The target is the chaperone NapD from Marinobacter.

Target sequence: MPDITDSPEVHIASFIVHFHNAQRDSLERFLKAEADLEVQPSDPPGDGRLVVVCEGPHQGHILDRMDAIEQVPGVLGCSLVYHEVMSAREAEQELISEVISG

Starting binder sequence: SASEDFSKDFREYRKKFEEKVAKEDLSEEEVEELIEKIVDELVEQIAKRHGVADPDLLREVFKLMFRRLYKIYRRRRRRRQ

Here is the predicted structure of the unmutated complex.
Amino acid sequence: MPDITDSPEVHIASFIVHFHNAQRDSLERFLKAEADLEVQPSDPPGDGRLVVVCEGPHQGHILDRMDAIEQVPGVLGCSLVYHEVMSAREAEQELISEVISG
Amino acid sequence: SASEDFSKDFREYRKKFEEKVAKEDLSEEEVEELIEKIVDELVEQIAKRHGVADPDLLREVFKLMFRRLYKIYRRRRRRRQ
Repeated sequence: MPDITDSPEVHIASFIVHFHNAQRDSLERFLKAEADLEVQPSDPPGDGRLVVVCEGPHQGHILDRMDAIEQVPGVLGCSLVYHEVMSAREAEQELISEVISG
Repeated sequence: SASEDFSKDFREYRKKFEEKVAKEDLSEEEVEELIEKIVDELVEQIAKRHGVADPDLLREVFKLMFRRLYKIYRRRRRRRQ
């Protein structure tokens, strides 16, 4: 089979993690240990929400990360905000994102 | 749609961001200032087109996204050298 998956893609997705505040410290430790995640840098006493951005090579990686976060004790769920796809040829990936919203 | 259709607005400002960082040799502090300016404008534009219940939350979302974009840009630029 031709190997058409050799072209690198970069997926960037942002989502809100909803959680019980009693579990905030353990959740943050889990998130900050992952190199593919960016976590909201400020730490005021919160309302049980954290902003997270995940970078991955495909959509399945993003979905697997969201599922894994949902399994962390105290997490109530994840709400996707935005998903952007880029490639070595950025113009092509902009067109793919437009199709996803239709 | 859960993600709202932000793609047109986001890509417009992503192009603006990429053009500025390609043109200028910005310090990390200057990049952070640019990100804040770009995100303020982007969120204002989205709020006008769609309405936004929590613009401060959306601003934090896009600040994190642009910080990651800059890391990706730096990684690609390093490989080309």

All structures and changes in binding described here are computed predictions, not laboratory measurements.

Q: Which way does binding move with alanine in place of the binder's Leu64 and phenylalanine in place of Leu69?

A: Downward, by prediction, so the starting design remains the parent sequence. Leu64, in helix 3, covers the target's Glu38, Val39, Gln40, Val51 and Val53, while alanine reaches only Gln40. Phe69 keeps leucine's contacts and adds target Glu84, and the binder shifts. Uncovering the valines probably outweighs that addition.

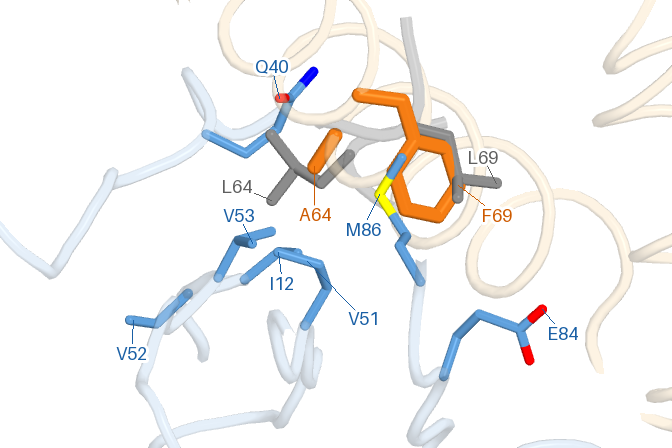
Ala64 and Phe69 near target Ile12, Gln40, Val53 and Met86, with old side chains gray, new ones orange and target residues blue. Throughout, dashed lines are the polar contacts of just the one model drawn; the text counts only contacts that most of the models share.

Q: Suppose alanine goes in place of Ser7 and phenylalanine in place of Met65. What happens to binding?

A: Predicted binding decreases sharply, and the parent stays. In helix 1, Ala7 nearly loses serine's contact with target Tyr82. In helix 3, Phe65 retains methionine's packing against the target's Ile12, Ser14 and Tyr82 and adds Glu84. These contacts hardly explain the drop, though a rigid ring may fit poorly here.

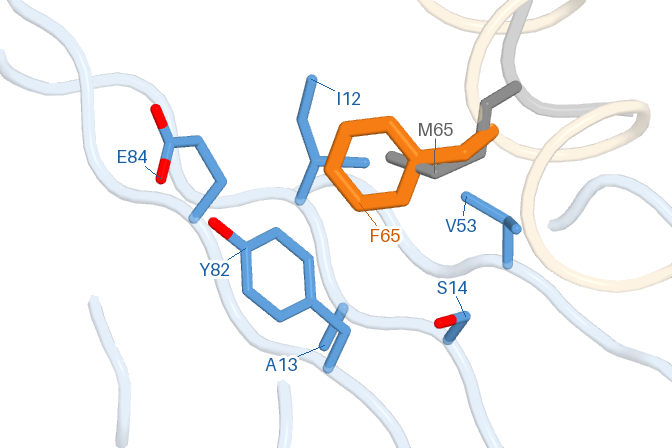
Phenylalanine in place of Met65, beside target Ile12, Ser14, Tyr82 and Glu84.

Q: Is the candidate with glutamine in place of Phe10 and lysine in place of Arg68 a stronger binder than the parent sequence?

A: No, it is predicted to be far weaker. In the parent, Phe10 rests against the target's Tyr82 and Glu84, and Arg68 forms salt bridges with its Glu38 and Glu55. The candidate cannot be placed reliably on the target, so its contacts are unknown.

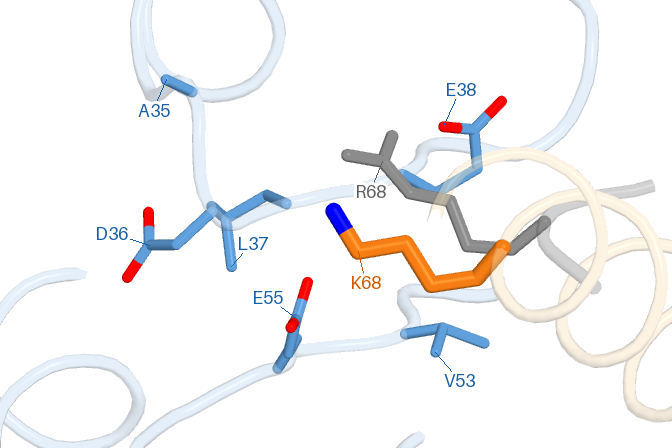
Lysine in place of Arg68, with target Ala35, Glu38 and Glu55.

Q: Where does binding go with tyrosine in place of Phe6 and arginine in place of Ser7?

A: Upward, in the prediction, and this candidate becomes the parent sequence. Tyr6 lies against target Tyr82, as phenylalanine did. Arg7 trades serine's contact with that ring for a hydrogen bond to the target's His83 backbone and a salt bridge with Glu84. The binder's Ser3 also engages Tyr82 and His83, and its Phe62 meets Tyr82. A long, positive side chain plausibly suits this acidic spot, although the two replacements share the credit.

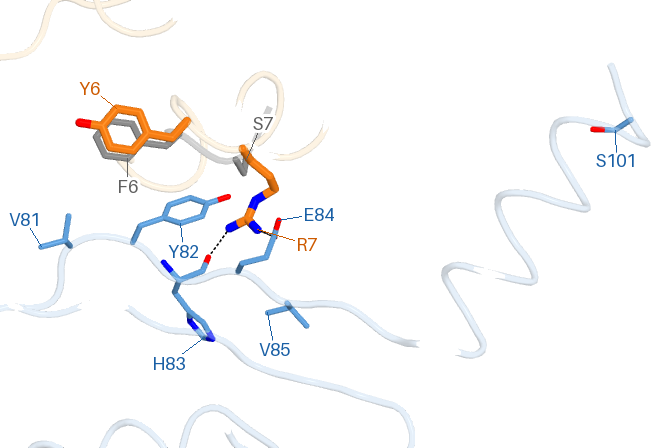
Tyr6 and Arg7 alongside target Tyr82, His83 and Glu84.

Q: What happens to binding with histidine in place of Phe10 and tyrosine in place of Met65?

A: It is expected to decrease greatly, so the parent stands. His10 hydrogen-bonds to the target's Tyr82 and Glu84 but no longer packs against the latter. Tyr65 also bonds to Glu84, while giving up methionine's packing on target Ser14 and Tyr82. The new polar links apparently cannot make up for the lost fit.

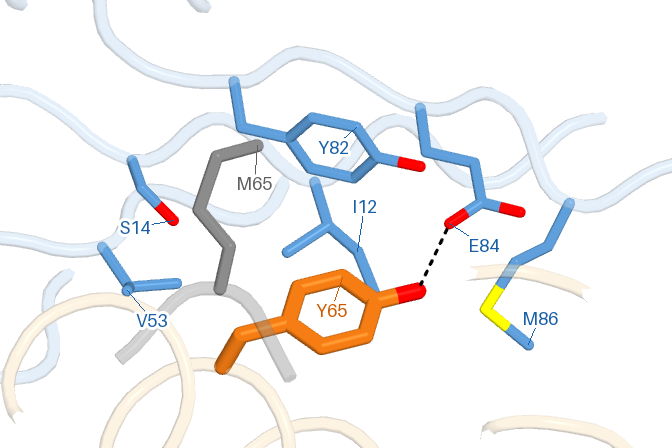
Tyrosine in place of Met65, near target Ile12, Ser14, Tyr82 and Glu84.

Q: Does glutamate in place of Arg7, with tyrosine in place of Leu58, make a stronger binder?

A: No, a weaker one by prediction. Glu7 loses both of arginine's links to the target's His83 and Glu84. Position 58 only grazes target Val81 with either side chain, so the charge reversal is the likelier cause.

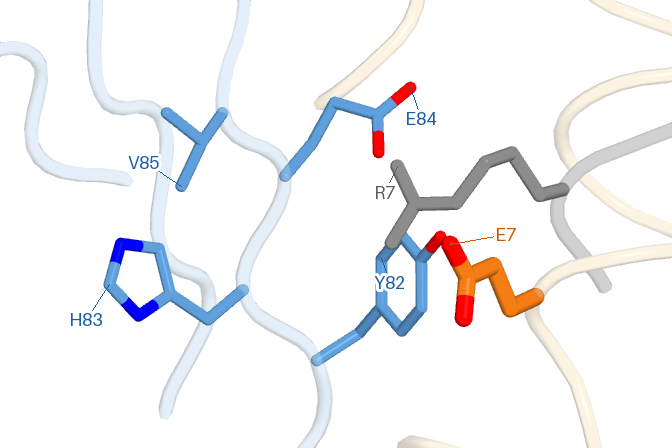
Glutamate in place of Arg7, near target Tyr82, His83 and Glu84.

Q: In which direction does binding move with tyrosine in place of Phe10 and isoleucine in place of Val61?

A: Steeply downward, as modelled. Tyr10 keeps phenylalanine's contacts and adds a hydrogen bond to target Glu84, while Ile61 touches the target's Val51 and Val81 just as valine did. However, the binder shifts, and its Ser3, Tyr6 and Arg11 each lose a contact. One or both sites may lack room for an extra atom.

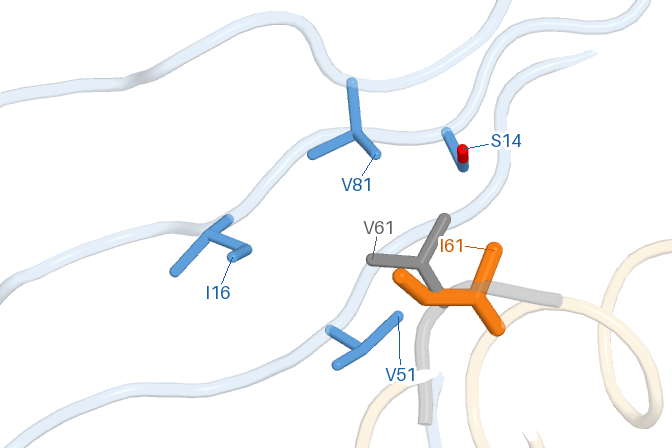
Isoleucine in place of Val61, facing target Val51 and Val81.

Q: Say we put glutamine in place of Tyr6 and asparagine in place of Arg11. How does binding respond?

A: Computed binding decreases substantially. Gln6 scarcely reaches target Tyr82, which the ring had packed against. Short, neutral Asn11 gives up arginine's salt bridge with target Glu84 and its hydrogen bond to the Val85 backbone. The binder's Ser3 loses its hold too, suggesting that helix 1 loosens.

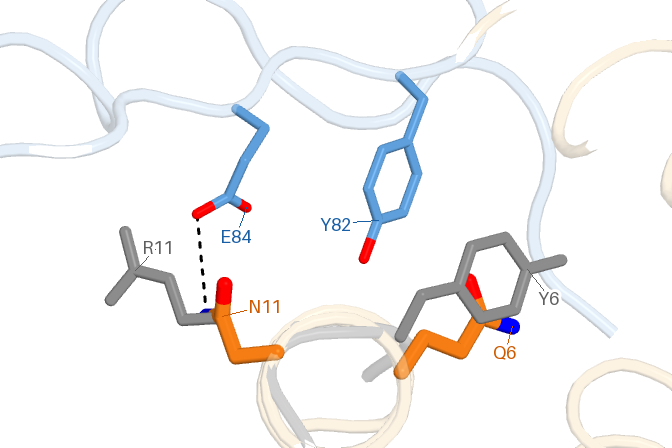
Gln6 and Asn11 near target Tyr82 and Glu84, with the old binder overlaid on the new pose.

Q: Is binding stronger with asparagine in place of Arg11 and lysine in place of Arg68?

A: No, it is predicted to be weaker. Asn11 again forfeits the links to target Glu84 and Val85. Lys68 loses a hydrogen bond to the target's Ala35 backbone but preserves the salt bridges with Glu38 and Glu55, so position 11 may account for more of the decline.

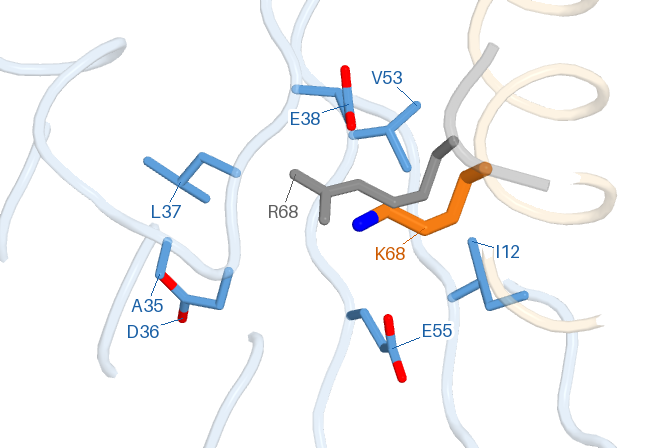
Lysine in place of Arg68, among target Ala35, Glu38, Val53 and Glu55.

Q: Which way does binding go with leucine in place of Phe10 and isoleucine in place of Arg76?

A: Far downward, by prediction. Leu10 holds target Tyr82 but misses Glu84, and the binder's Ser3, Tyr6 and Arg11 lose packing. Ile76 meets target Leu95, whereas arginine only brushed Met86 and Ala88. Binder Glu18 also approaches the like-charged target Glu94. Every candidate lacking Phe10 has fared poorly, hinting that this ring seats helix 1, though it was never replaced alone.

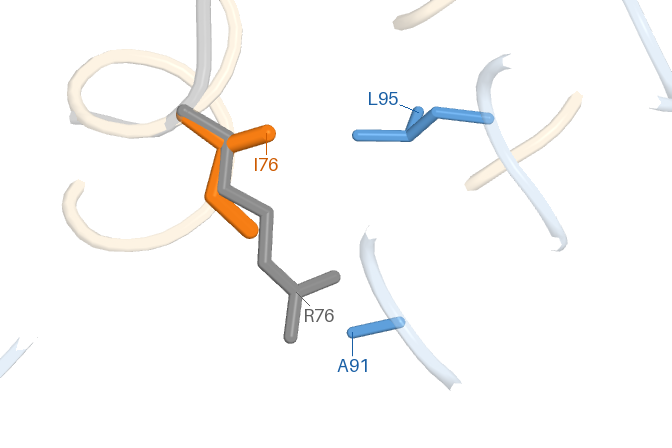
Isoleucine in place of Arg76, near target Ala91 and Leu95, with the old binder superimposed on the new pose.

Q: Suppose tryptophan goes in place of Leu64 and tyrosine in place of Ile72. What does binding do?

A: Predicted binding decreases markedly. Trp64 hydrogen-bonds to target Gln40 and reaches Pro41, but abandons Val39, Val51 and Val52. Tyr72 leaves the target's Ile12 and Glu55 for Val10, Met86 and Ala91, and binder Arg75 loses its salt bridge with Glu55. The large rings seem unable to settle where the aliphatic side chains sat.

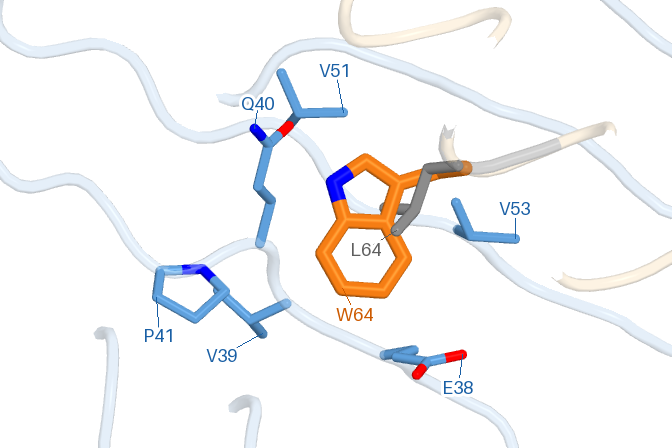
Tryptophan in place of Leu64, by target Gln40, Pro41 and Val51, with the old binder laid over the new pose.

Q: Is the candidate with asparagine in place of Arg11 and valine in place of Ile72 stronger than its parent?

A: No, it is modelled as weaker. Asn11 once more lacks the salt bridge to target Glu84. The smaller Val72 touches the target's Val10 and Met86 instead of Ile12 and Glu55. Either change could contribute.

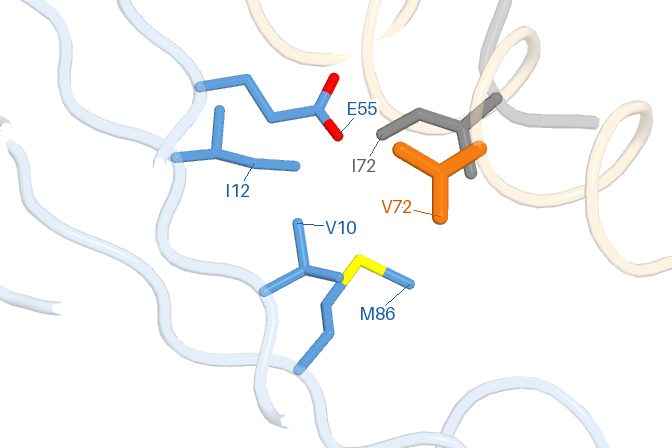
Valine in place of Ile72, amid target Val10, Ile12, Glu55 and Met86.

Q: Where does binding move with glutamine in place of Tyr6 and lysine in place of Arg68?

A: Sharply downward, in the prediction. Gln6 swaps ring packing on target Tyr82 for a hydrogen bond through its own backbone, and binder Ser3 lets go. Lys68 keeps both salt bridges but not the bond to target Ala35. Since Lys68 cost less when paired with Asn11, the ring at position 6 appears important.

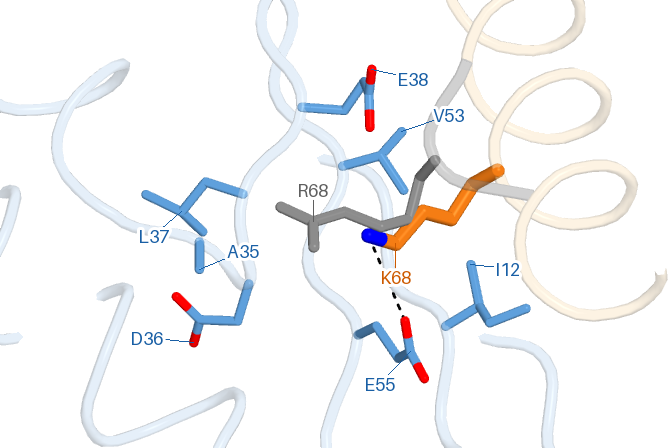
Lysine in place of Arg68, shown with target Ala35, Glu38 and Glu55.

Q: What becomes of binding with isoleucine in place of Arg7 and asparagine in place of Arg11?

A: It is expected to decrease steeply. Both arginines formed salt bridges with target Glu84 and hydrogen bonds to the backbone on either side of it. Their neutral replacements hardly reach the target. The drop exceeds that of two other Asn11 candidates, suggesting that Arg7 matters in its own right.

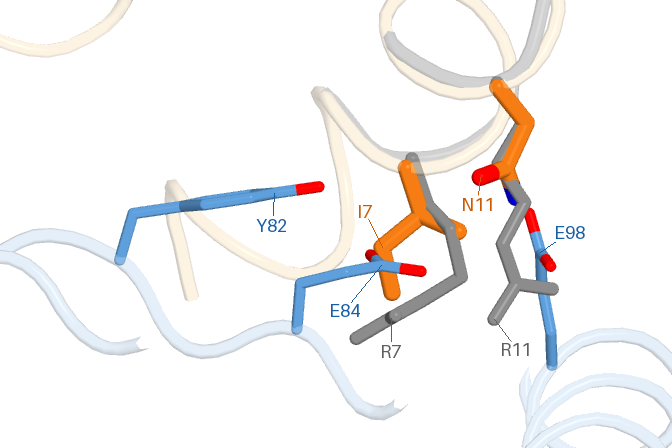
Ile7 and Asn11 near target Tyr82 and Glu84, with the old binder overlaid on the new pose.

Q: Does threonine in place of Ser3, with lysine in place of Glu60, strengthen binding?

A: No, predicted binding is about equivalent, and the parent is kept. Thr3 still leans on target Tyr82 but lacks serine's hydrogen bond to the His83 backbone. Lys60 forms a salt bridge with target Asp43, whereas glutamate only skimmed Gln40 and Val51. The changes may cancel, or both may matter little.

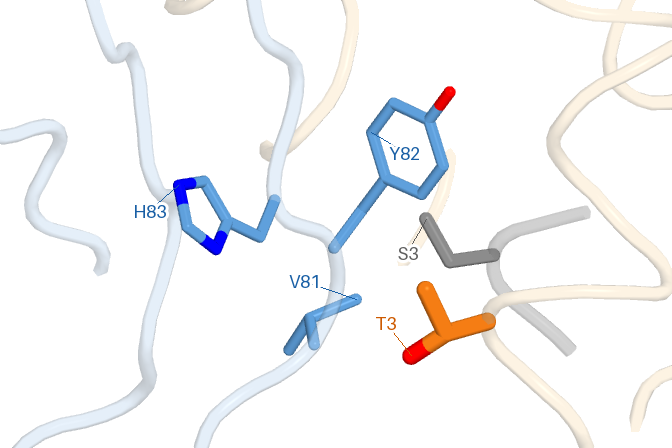
Threonine in place of Ser3, beside target Tyr82 and His83.

Q: Which way does binding move with aspartate in place of Ala53 and glutamine in place of Met65?

A: Upward, by prediction, and both replacements are carried forward. Binder position 53, in a loop, makes no lasting target contact before or after. Gln65 keeps methionine's packing against the target's Ile12, Ser14 and Tyr82, and adds hydrogen bonds to Ser14 and to the backbones of Ile12 and Tyr82. Its slender shape and amide tip probably satisfy polar groups on these strands without crowding them, though an indirect effect of Asp53 remains possible.

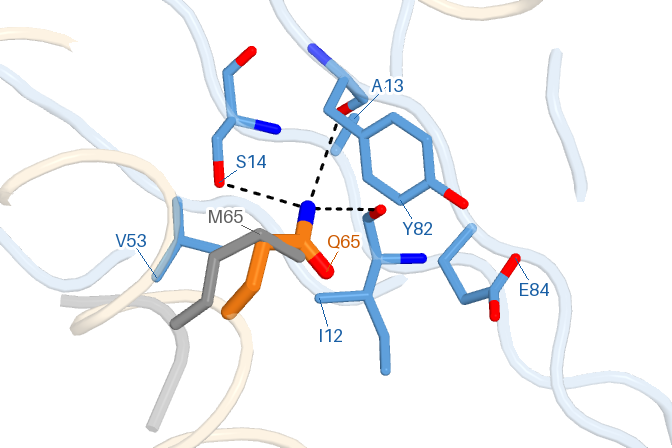
Glutamine in place of Met65, among target Ile12, Ser14 and Tyr82.

The best design carries Tyr6, Arg7, Asp53 and Gln65. It is predicted to bind far better than the starting design, with a confidently modelled interface.

Final binder sequence: SASEDYRKDFREYRKKFEEKVAKEDLSEEEVEELIEKIVDELVEQIAKRHGVDDPDLLREVFKLQFRRLYKIYRRRRRRRQ

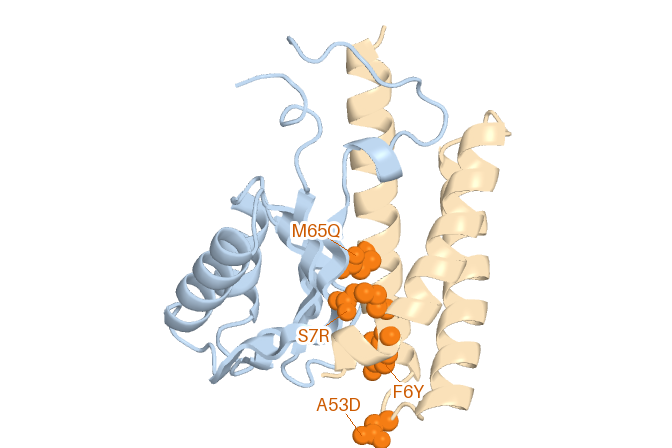
The final complex, with the target pale blue, the binder pale orange and side chains that differ from the start as orange spheres.

Because replacements came in pairs, preferences at single positions are inferences. In helix 1, the predictions favor aromatic rings against the target's Tyr82, with tyrosine at position 6 and phenylalanine at 10. They also favor arginines at 7, 11 and 14, along the target's His83 backbone and its acidic Glu84 and Glu90.

In helix 3, they favor medium-sized aliphatic side chains, namely Val61, Leu64, Leu69 and Ile72, over the target's Ile12, Val51, Val53, Val81 and Met86. Glutamine at 65 supplies both packing and hydrogen bonds, while the binder's Arg68, Lys71 and Arg75 pair with the target's Glu38 and Glu55.

The predictions weigh against bulky rings at binder positions 64, 65 and 72, shrinking Leu64, replacing Phe10, losing the ring at 6, and removing positive charge near target Glu84. Added hydrogen bonds appear to help most when the existing packing survives.